This study text concerns the rRNA biogenesis protein rrp5 from Ruminococcus and a small protein designed to bind it.

Target sequence: MSQIKLLLDIISDVRSLGDSLQAYADALTTSDKIGDLNDYEEIYTPPEMQPEPVQAEPPITRADVRAKLAELTRLGFSDAVKELLQKHGAERFSAVADTELPALMKEAETIGT

Starting binder: NASFLLSGKPLTRRQRREAERMFIRDAAGFQQSFDERLDLEIEWFSLEGKKRRAGSEEVDRQIRETERKIIAKSAIIFAQAATLLIILAALMN

Here is the predicted structure of the unmutated complex.
């Protein structure tokens, strides 16, 4: 087995850490009013009004699409993945707009079926 | 200058705001690095397939170049993770 594949696997396993760090960064942005002393109003946002802290089916994220395309690539569909990205106007996944991600994921799920 | 992150002292209000801005920026850069790693992974697998079909010295050269990029990006990802964890530790102090 190539050492490159093993390195790619290690980096893929770090993905969830990246997602958790981004979630914390998002919380920092939402909480930029901590020093403003309206904390009971900000924290008081009723639980029924706040997004569920644990969602059974969260929205499609860029990380989810990344993981799907990586899976397909490792299964031997790298050329199909490249064609899919080009269909969405991007030569690289890093250039795909967030608005394209739901459609990209739906189409990616058809690859190899 | 981010030496205050390693001082061991509680952050001042200004230092905390700066650390939070650094974390937000660096977390976004971390996500971008995973997008770029995926691009390199797709290219590497495409080149391996091309090698199996019709290997050539040019394909072998492109594979080696892509592998070097993967190694470099991985090192960057590990450095970014360490930086983010240091900032997080300072914010929790």
């Amino acid at each position: 087995m190539s050492q490159i594949k093993l390195l790619l696997d290690i980096i893929s396993d770090v993905r969830s850490l990246g997602d958790s760090l981004q979630a914390y960064a998002d919380a920092l942005t939402t909480s930029d009013k901590i020093g403003d002393l309206n904390d009971y109003e900000e924290i008081y946002t009723p639980p029924e009004m706040q997004p569920e802290p644990v969602q059974a089916e969260p929205p499609i994220t860029r990380a989810d699409v990344r993981a799907k395309l990586a899976e397909l690539t490792r299964l031997g569909f790298s050329d199909a993945v490249k064609e899919l990205l080009q269909k969405h106007g991007a030569e690289r996944f890093s250039a795909v707009a967030d608005t394209e991600l739901p459609a990209l994921m739906k189409e990616a799920e058809t690859i190899g079926t | 200058n981010a030496s205050f992150l390693l001082s061991g002292k509680p952050l001042t209000r200004r230092q905390r705001r700066e650390a939070e801005r650094m974390f937000i920026r660096d977390a976004a850069g971390f996500q971008q690095s995973f997008d770029e790693r995926l691009d390199l992974e797709i290219e590497w697998f495409s080149l391996e397939g091309k090698k199996r079909r019709a290997g050539s010295e040019e394909v072998d050269r492109q594979i080696r170049e892509t592998e070097r990029k993967i190694i470099a990006k991985s090192a960057i990802i590990f450095a970014q993770a360490a930086t983010l964890l240091i900032i997080l530790a300072a914010l929790m102090n």

Every structure here, and every effect on binding, is computed from a structure prediction model's own judgement of the interface; nothing has been measured.

Step 1 starts from the design above, the first incumbent. The replacement is E20S + A27L, both on the binder's helix 2. E20 rests against the target's L28, while A27 only grazes the target's L21, Q22 and A25. Does E20S + A27L reduce the binder's affinity for the target?

Prediction: No, it leaves it about as is, and the incumbent stays. S20 has no steady contact, while L27 now lies against L21 and Q22. Nearby, F23 and I24 lose the target's L28, and F30 exchanges L21 for V14. The larger side chain's gain is probably offset by these losses.

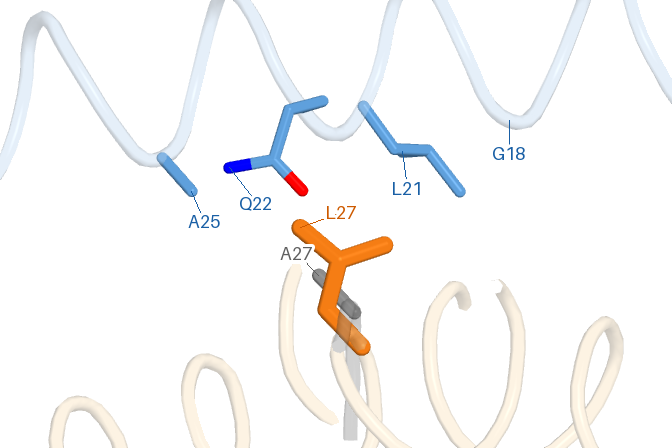
Close-up of A27L, with the old side chain gray, the new one orange and the target's G18, L21, Q22 and A25 blue. These views use one predicted model apiece and draw its polar contacts as dashes; some don't hold up in repeat predictions, and the text doesn't count them.

Step 2 tries A27E + L38Y + I70V + F78Q. On helix 2, A27 grazes the target as before, and L38 sits among the target's R66, L69, A70 and F93. On helix 3, I70 meets the target's I4 and L8, and F78 covers I10 and I11. Briefly: A27E + L38Y + I70V + F78Q and binding?

Prediction: Impairs it, by a large margin; the incumbent stays. The model finds no dependable placement for this variant, so there are no new contacts to read. Polar Q78 is probably a poor partner for two isoleucines, but four replacements arrive together and none can be blamed alone.

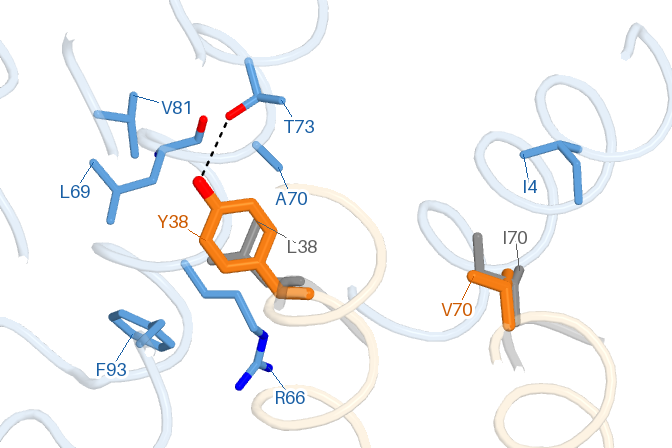
Close-up of L38Y and I70V, with the target's I4, R66, L69, A70, T73, V81 and F93.

Step 3 tries R13H + G49L, both on helix 2. Neither R13 nor G49 has a steady contact with the target. Does R13H + G49L improve complementarity at the interface with the target?

Prediction: Yes, binding improves, and this variant becomes the incumbent. H13 still touches nothing, but L49 lightly meets the target's G76, S78 and D79, and the binder's S46 gains a hydrogen bond to S78. A nonpolar side chain in place of glycine may add a little useful contact here, though the two replacements are not separated.

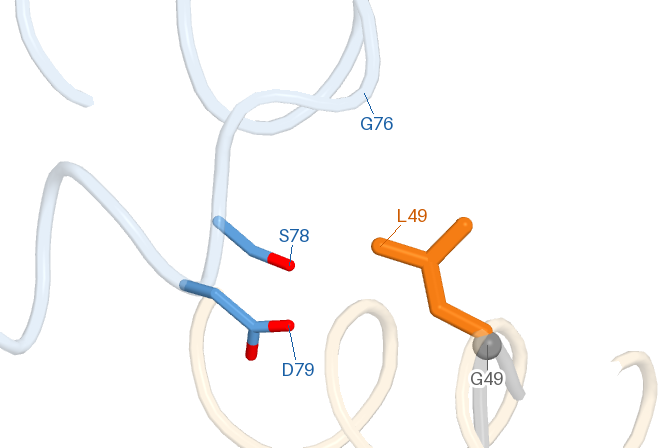
Close-up of G49L, with the target's G76, S78 and D79.

Step 4 tries D35T + S74R. D35, on helix 2, forms salt bridges with the target's R62 and R66 and also touches F93 and S94. S74, on helix 3, sits against the target's L7 and I11. Does D35T + S74R reduce the binder's affinity for the target?

Prediction: Yes, it reduces it greatly, and the incumbent stays. No reliable arrangement emerges. Threonine has no charge to offer the two arginines, a likely cost, but the large, charged R74 beside nonpolar residues may hurt as well.

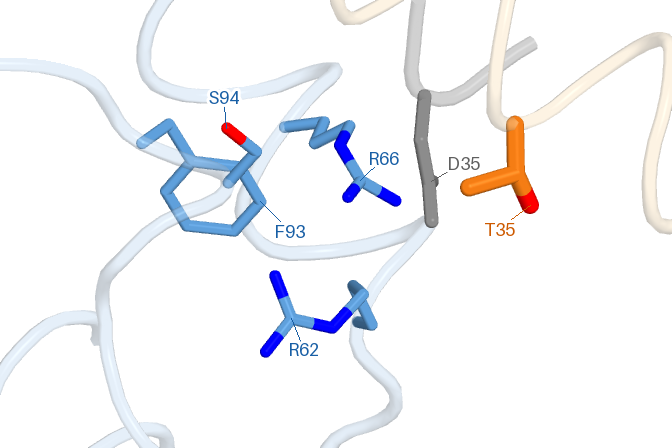
Close-up of D35T, with the target's R62, R66, F93 and S94.

Step 5 tries E20L + D39M, both on helix 2. E20 touches the target's L28 but lies near the like-charged D32. D39 touches the target's R92 and F93, and its side chain hydrogen-bonds to the backbone of F93 and S94 and to the S94 side chain. Briefly: E20L + D39M and binding?

Prediction: Impairs it severely; the incumbent stays. The new pose is too uncertain to interpret. Methionine cannot replace aspartate's hydrogen bonds, which probably matters, though E20L is not tested separately.

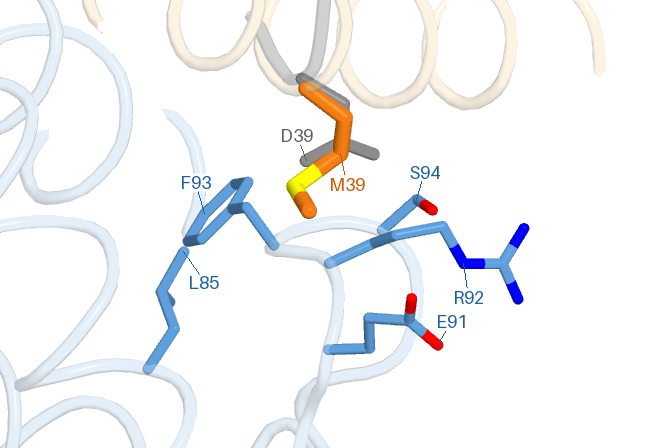
Close-up of D39M, laid onto the earlier design's pose, with the target's L85, E91, R92, F93 and S94.

Step 6 tries E41P + I71M. E41, on helix 2, touches the target's L8 and forms a salt bridge with R74. I71, on helix 3, rests on the target's I4. Does E41P + I71M improve complementarity at the interface with the target?

Prediction: No, binding worsens by a wide margin, and the incumbent stays. The model cannot place the complex with confidence. Proline tends to break helices, so P41 may disturb the binder itself as well as removing a charge; the share due to I71M is unknown.

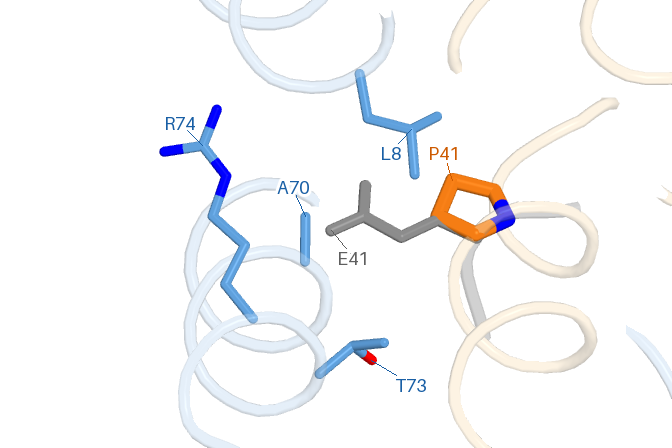
Close-up of E41P, with the target's L8, A70, T73 and R74.

Step 7 tries A27L + F45E, both on helix 2. A27 again only grazes L21, Q22 and A25, while F45 lies against the target's K5, T73 and R74. Does A27L + F45E reduce the binder's affinity for the target?

Prediction: Yes, it reduces it greatly, and the incumbent stays. E45 gains a salt bridge with K5 and keeps T73, and L27 settles on L21, Q22 and A25. L91 also reaches the target's Y24, but F23 loses L28, I24 loses A25 and F30 loses L21. The new salt bridge apparently does not repay the lost aromatic surface, although the pair is not separated.

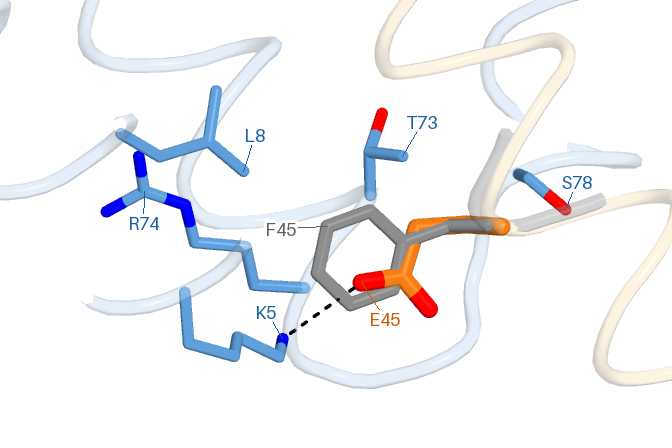
Close-up of F45E, with the target's K5, L8, T73, R74 and S78.

Step 8 tries I24V + F45S, again on helix 2. I24 touches the target's A25 and L28; F45 covers K5, T73 and R74. Briefly: I24V + F45S and binding?

Prediction: Impairs it, and the incumbent stays. V24 keeps both of its neighbors. S45 gains a hydrogen bond to the target's S78 but gives up all three of the phenylalanine's contacts. A small polar side chain probably covers too little here.

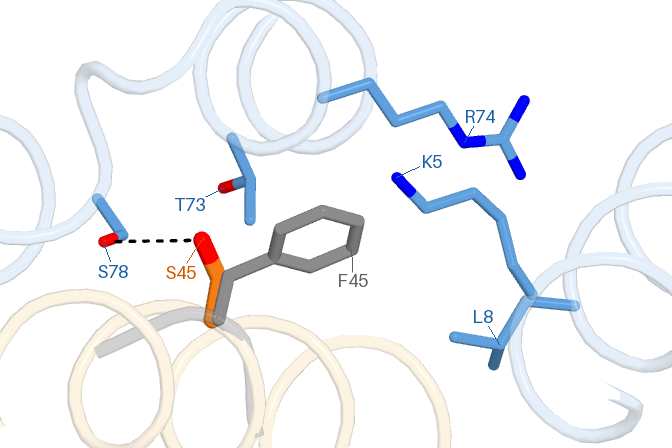
Close-up of F45S, with the target's K5, L8, T73, R74 and S78.

Step 9 tries E20K + Q31M on helix 2. E20 touches L28 near the like-charged D32. Q31 touches the target's Q22, and its side chain hydrogen-bonds to the backbone of G18 and to R66. Does E20K + Q31M improve complementarity at the interface with the target?

Prediction: No, binding worsens, and the incumbent stays. K20 keeps L28 and removes the like-charge pairing. M31 lies against G18 and Q22 but has neither hydrogen bond, and that loss of polar pairing is the likelier cost.

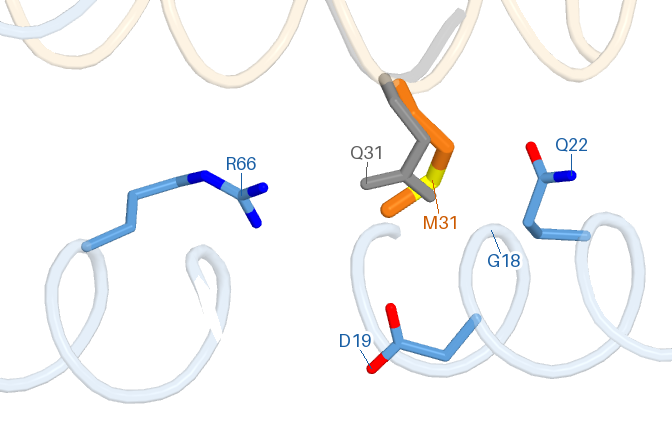
Close-up of Q31M, with the target's G18, D19, Q22 and R66.

Step 10 tries A28L + D35S + E67L + I77V. On helix 2, A28 skims the target's Q22 and D35 holds its salt bridges with R62 and R66, beside F93 and S94. On helix 3, E67 touches the target's I4 and I77 touches I11. Does A28L + D35S + E67L + I77V reduce the binder's affinity for the target?

Prediction: Yes, it reduces it greatly, and the incumbent stays. There is no trustworthy pose to examine. Uncharged S35 cannot pair with the arginines, a plausible cause, but the other three replacements remain possible contributors.

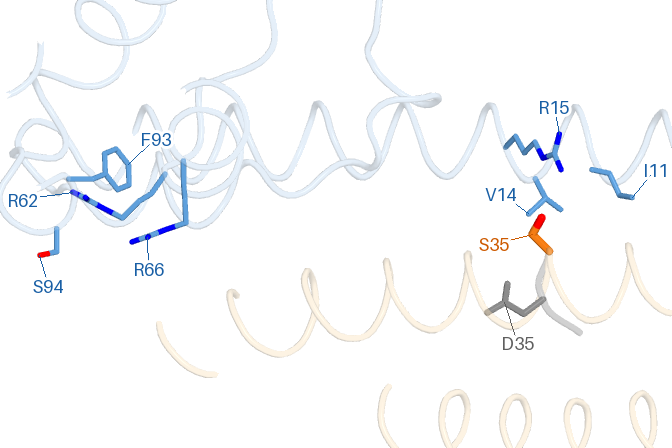
Close-up of D35S, with the target's I11, V14, R15, R62, R66, F93 and S94.

Step 11 tries D39S + I71V. D39, on helix 2, has its contacts with R92 and F93 and its hydrogen bonds at F93 and S94. I71, on helix 3, rests on the target's I4. Briefly: D39S + I71V and binding?

Prediction: Impairs it; the incumbent stays. S39 keeps R92 and the hydrogen bond to the backbone of F93, but loses those at S94. V71 makes only light contact with I4 and L7, while F78 gains L7. The smaller, uncharged serine probably does only part of aspartate's work.

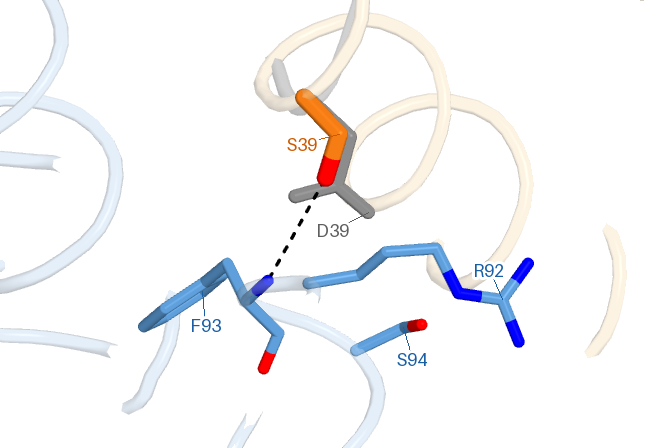
Close-up of D39S, with the target's R92, F93 and S94.

Step 12 tries F30L + D35E + L38I + I42L, all on helix 2. F30 covers the target's G18 and L21; D35 pairs with R62 and R66; L38 sits among R66, L69, A70 and F93; I42 touches T73, V81 and K82. Does F30L + D35E + L38I + I42L improve complementarity at the interface with the target?

Prediction: No, binding worsens greatly, and the incumbent stays. The complex has no settled pose. E35 keeps the negative charge but is longer, so size may matter as well as charge; the contacts cannot show which replacement does the harm.

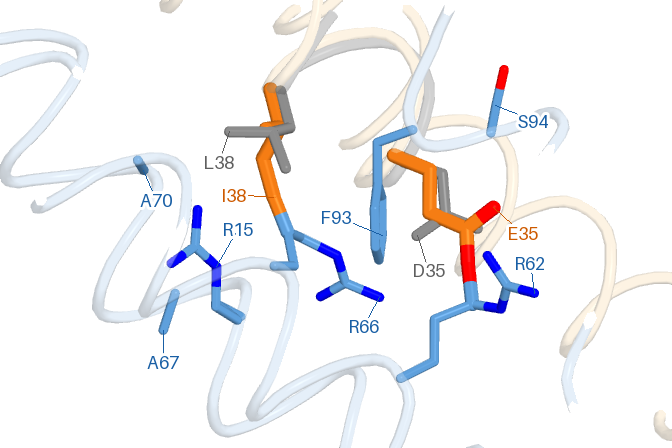
Close-up of D35E and L38I, with the target's R15, R62, R66, A67, A70, F93 and S94.

Step 13 tries F23K + D35E + L38M + E67L. On helix 2, F23 lies among the target's L21, Y24, A25 and L28, while D35 and L38 have the contacts just described. On helix 3, E67 touches I4. Does F23K + D35E + L38M + E67L reduce the binder's affinity for the target?

Prediction: Yes, it reduces it greatly, and the incumbent stays. Again, no contacts can be read with confidence. K23 puts a charge where an aromatic ring meets mostly nonpolar neighbors, a likely handicap that this combination does not isolate.

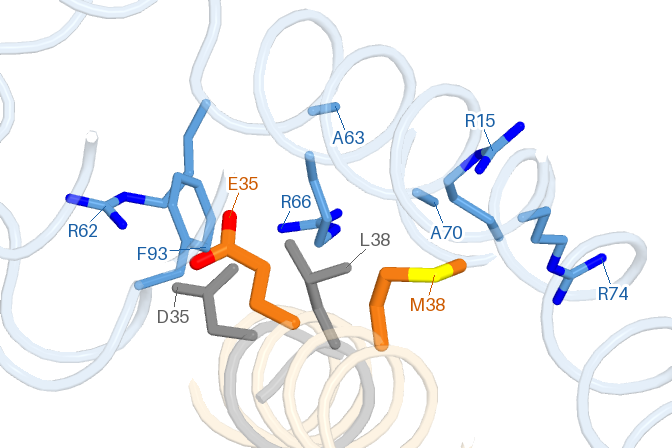
Close-up of D35E and L38M, laid onto the earlier design's pose, with the target's R15, R62, A63, R66, A70, R74 and F93.

Step 14 tries L38V + E41Y + F45M + E67D. On helix 2, L38 touches R66, L69, A70 and F93; E41 touches L8 and pairs with R74; F45 covers K5, T73 and R74. On helix 3, E67 touches I4. Briefly: L38V + E41Y + F45M + E67D and binding?

Prediction: No clear effect; the incumbent stays. V38 loses only L69, Y41 moves to A70 and T73, M45 touches T73 and S78, and D67 touches nothing steadily. F30 and F78 each gain V14, while F34 loses I11. New nonpolar contacts may compensate for the lost salt bridge.

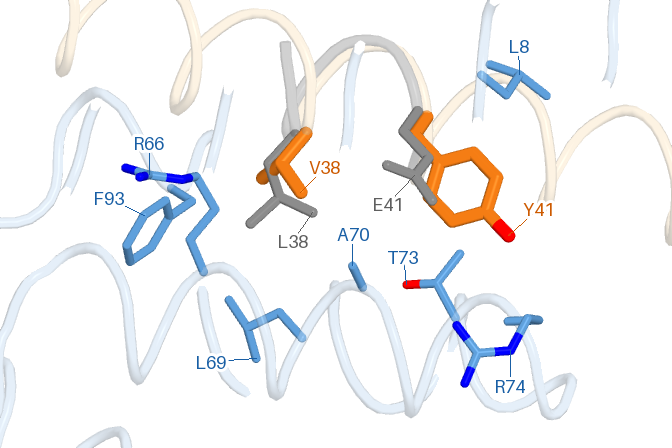
Close-up of L38V and E41Y, with the target's L8, R66, L69, A70, T73, R74 and F93.

Step 15 tries D35E + E41Y + I42L + W44L, all on helix 2. D35 pairs with R62 and R66, E41 with R74; I42 touches T73, V81 and K82; W44 covers the target's S2, I4 and K5. Does D35E + E41Y + I42L + W44L improve complementarity at the interface with the target?

Prediction: No, binding worsens greatly, and the incumbent stays. The model offers no firm pose. Leucine is smaller than tryptophan and may leave part of the surface uncovered, but D35E and the others are equally open to suspicion.

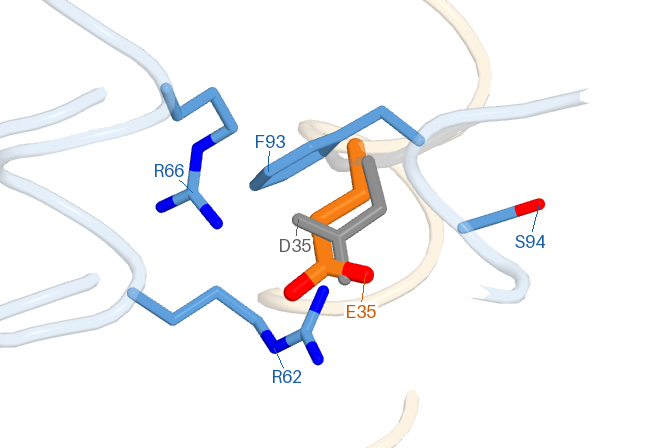
Close-up of D35E, laid onto the earlier design's pose, with the target's R62, R66, F93 and S94.

Step 16 tries D39E + L49M + I71F + L88V. On helix 2, D39 bonds at F93 and S94 and touches R92, while L49 lightly meets G76, S78 and D79. On helix 3, I71 touches I4 and L88 touches Y24. Does D39E + L49M + I71F + L88V reduce the binder's affinity for the target?

Prediction: Yes, it reduces it greatly, and the incumbent stays. The arrangement is left unresolved. E39 keeps the charge but is longer, which may not suit this site; the cause remains open among the four.

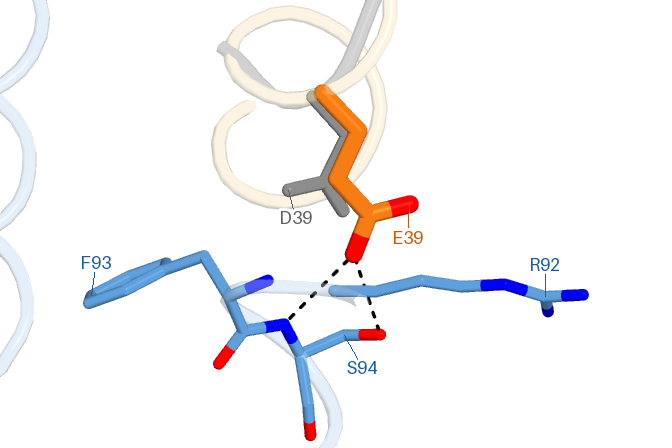
Close-up of D39E, with the target's R92, F93 and S94.

Step 17 tries Q32K + R37E + E48M + L88I. On helix 2, Q32 brushes the target's S94, R37 touches L8 and I11 but lies near the like-charged R15 and R74, and E48 touches nothing steadily. On helix 3, L88 meets Y24. Briefly: Q32K + R37E + E48M + L88I and binding?

Prediction: Improves it, by a large margin, and this variant becomes the incumbent. E37 keeps I11, I88 keeps Y24, and K32 and M48 have no steady contact. The backbone of Q31 gains a hydrogen bond to R66, W44 gains L8 and F78 gains L7; S46 loses its bond to S78, Q31 loses Q22 and I77 loses I11. Replacing a positive charge near two arginines with a negative one probably helps, though the four replacements are not separated.

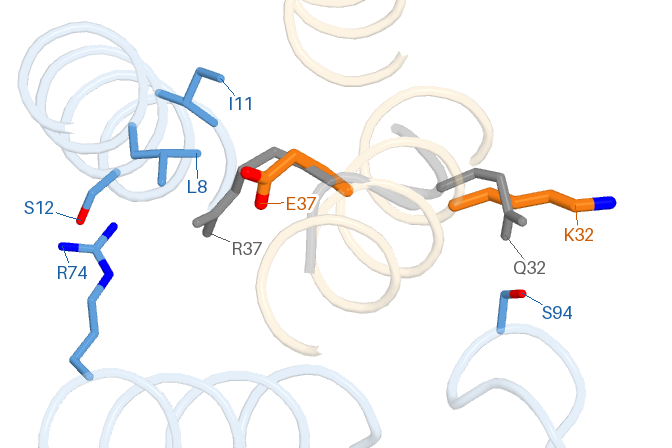
Close-up of R37E and Q32K, with the target's L8, I11, S12, R74 and S94.

The step 17 variant is the best design overall, with predicted binding far better than the start. It carries R13H + G49L + Q32K + R37E + E48M + L88I.

Final binder: NASFLLSGKPLTHRQRREAERMFIRDAAGFQKSFDEELDLEIEWFSLMLKKRRAGSEEVDRQIRETERKIIAKSAIIFAQAATLLIIIAALMN

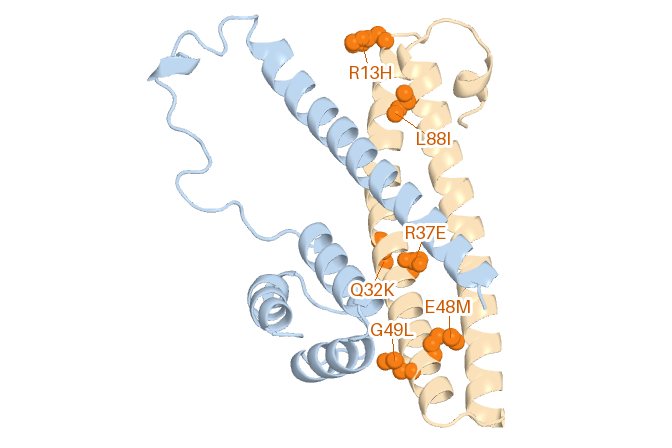
The whole final complex, with the target pale blue, the binder pale orange and the side chains that differ from the start shown as orange spheres.

What does this target want from a binder? The predictions favor aspartate at 35, facing the target's R62 and R66, and at 39, bonding at F93 and S94. Every replacement tried at either position accompanies a loss, even glutamate, though always in combination. Glutamine at 31 also looks worth keeping for its hydrogen bonds.

Around these polar sites, the modelled interface relies on nonpolar side chains: F23, I24 and F30 near the target's L21 and L28, F78 near I10 and I11, and W44 near I4. Position 45 favors a large side chain with little polarity: phenylalanine serves, methionine is tolerated in one combination, and glutamate and serine accompany losses. Position 38 accepts valine in that same combination.

Position 37, near R15 and R74, appears to favor negative over positive charge. E41 pairs with R74, yet tyrosine is tolerated there once. The predictions advise against proline within helix 2, and against polar or charged replacements where the binder covers nonpolar target residues. Because most replacements are tested together, these are preferences to test singly, not settled rules.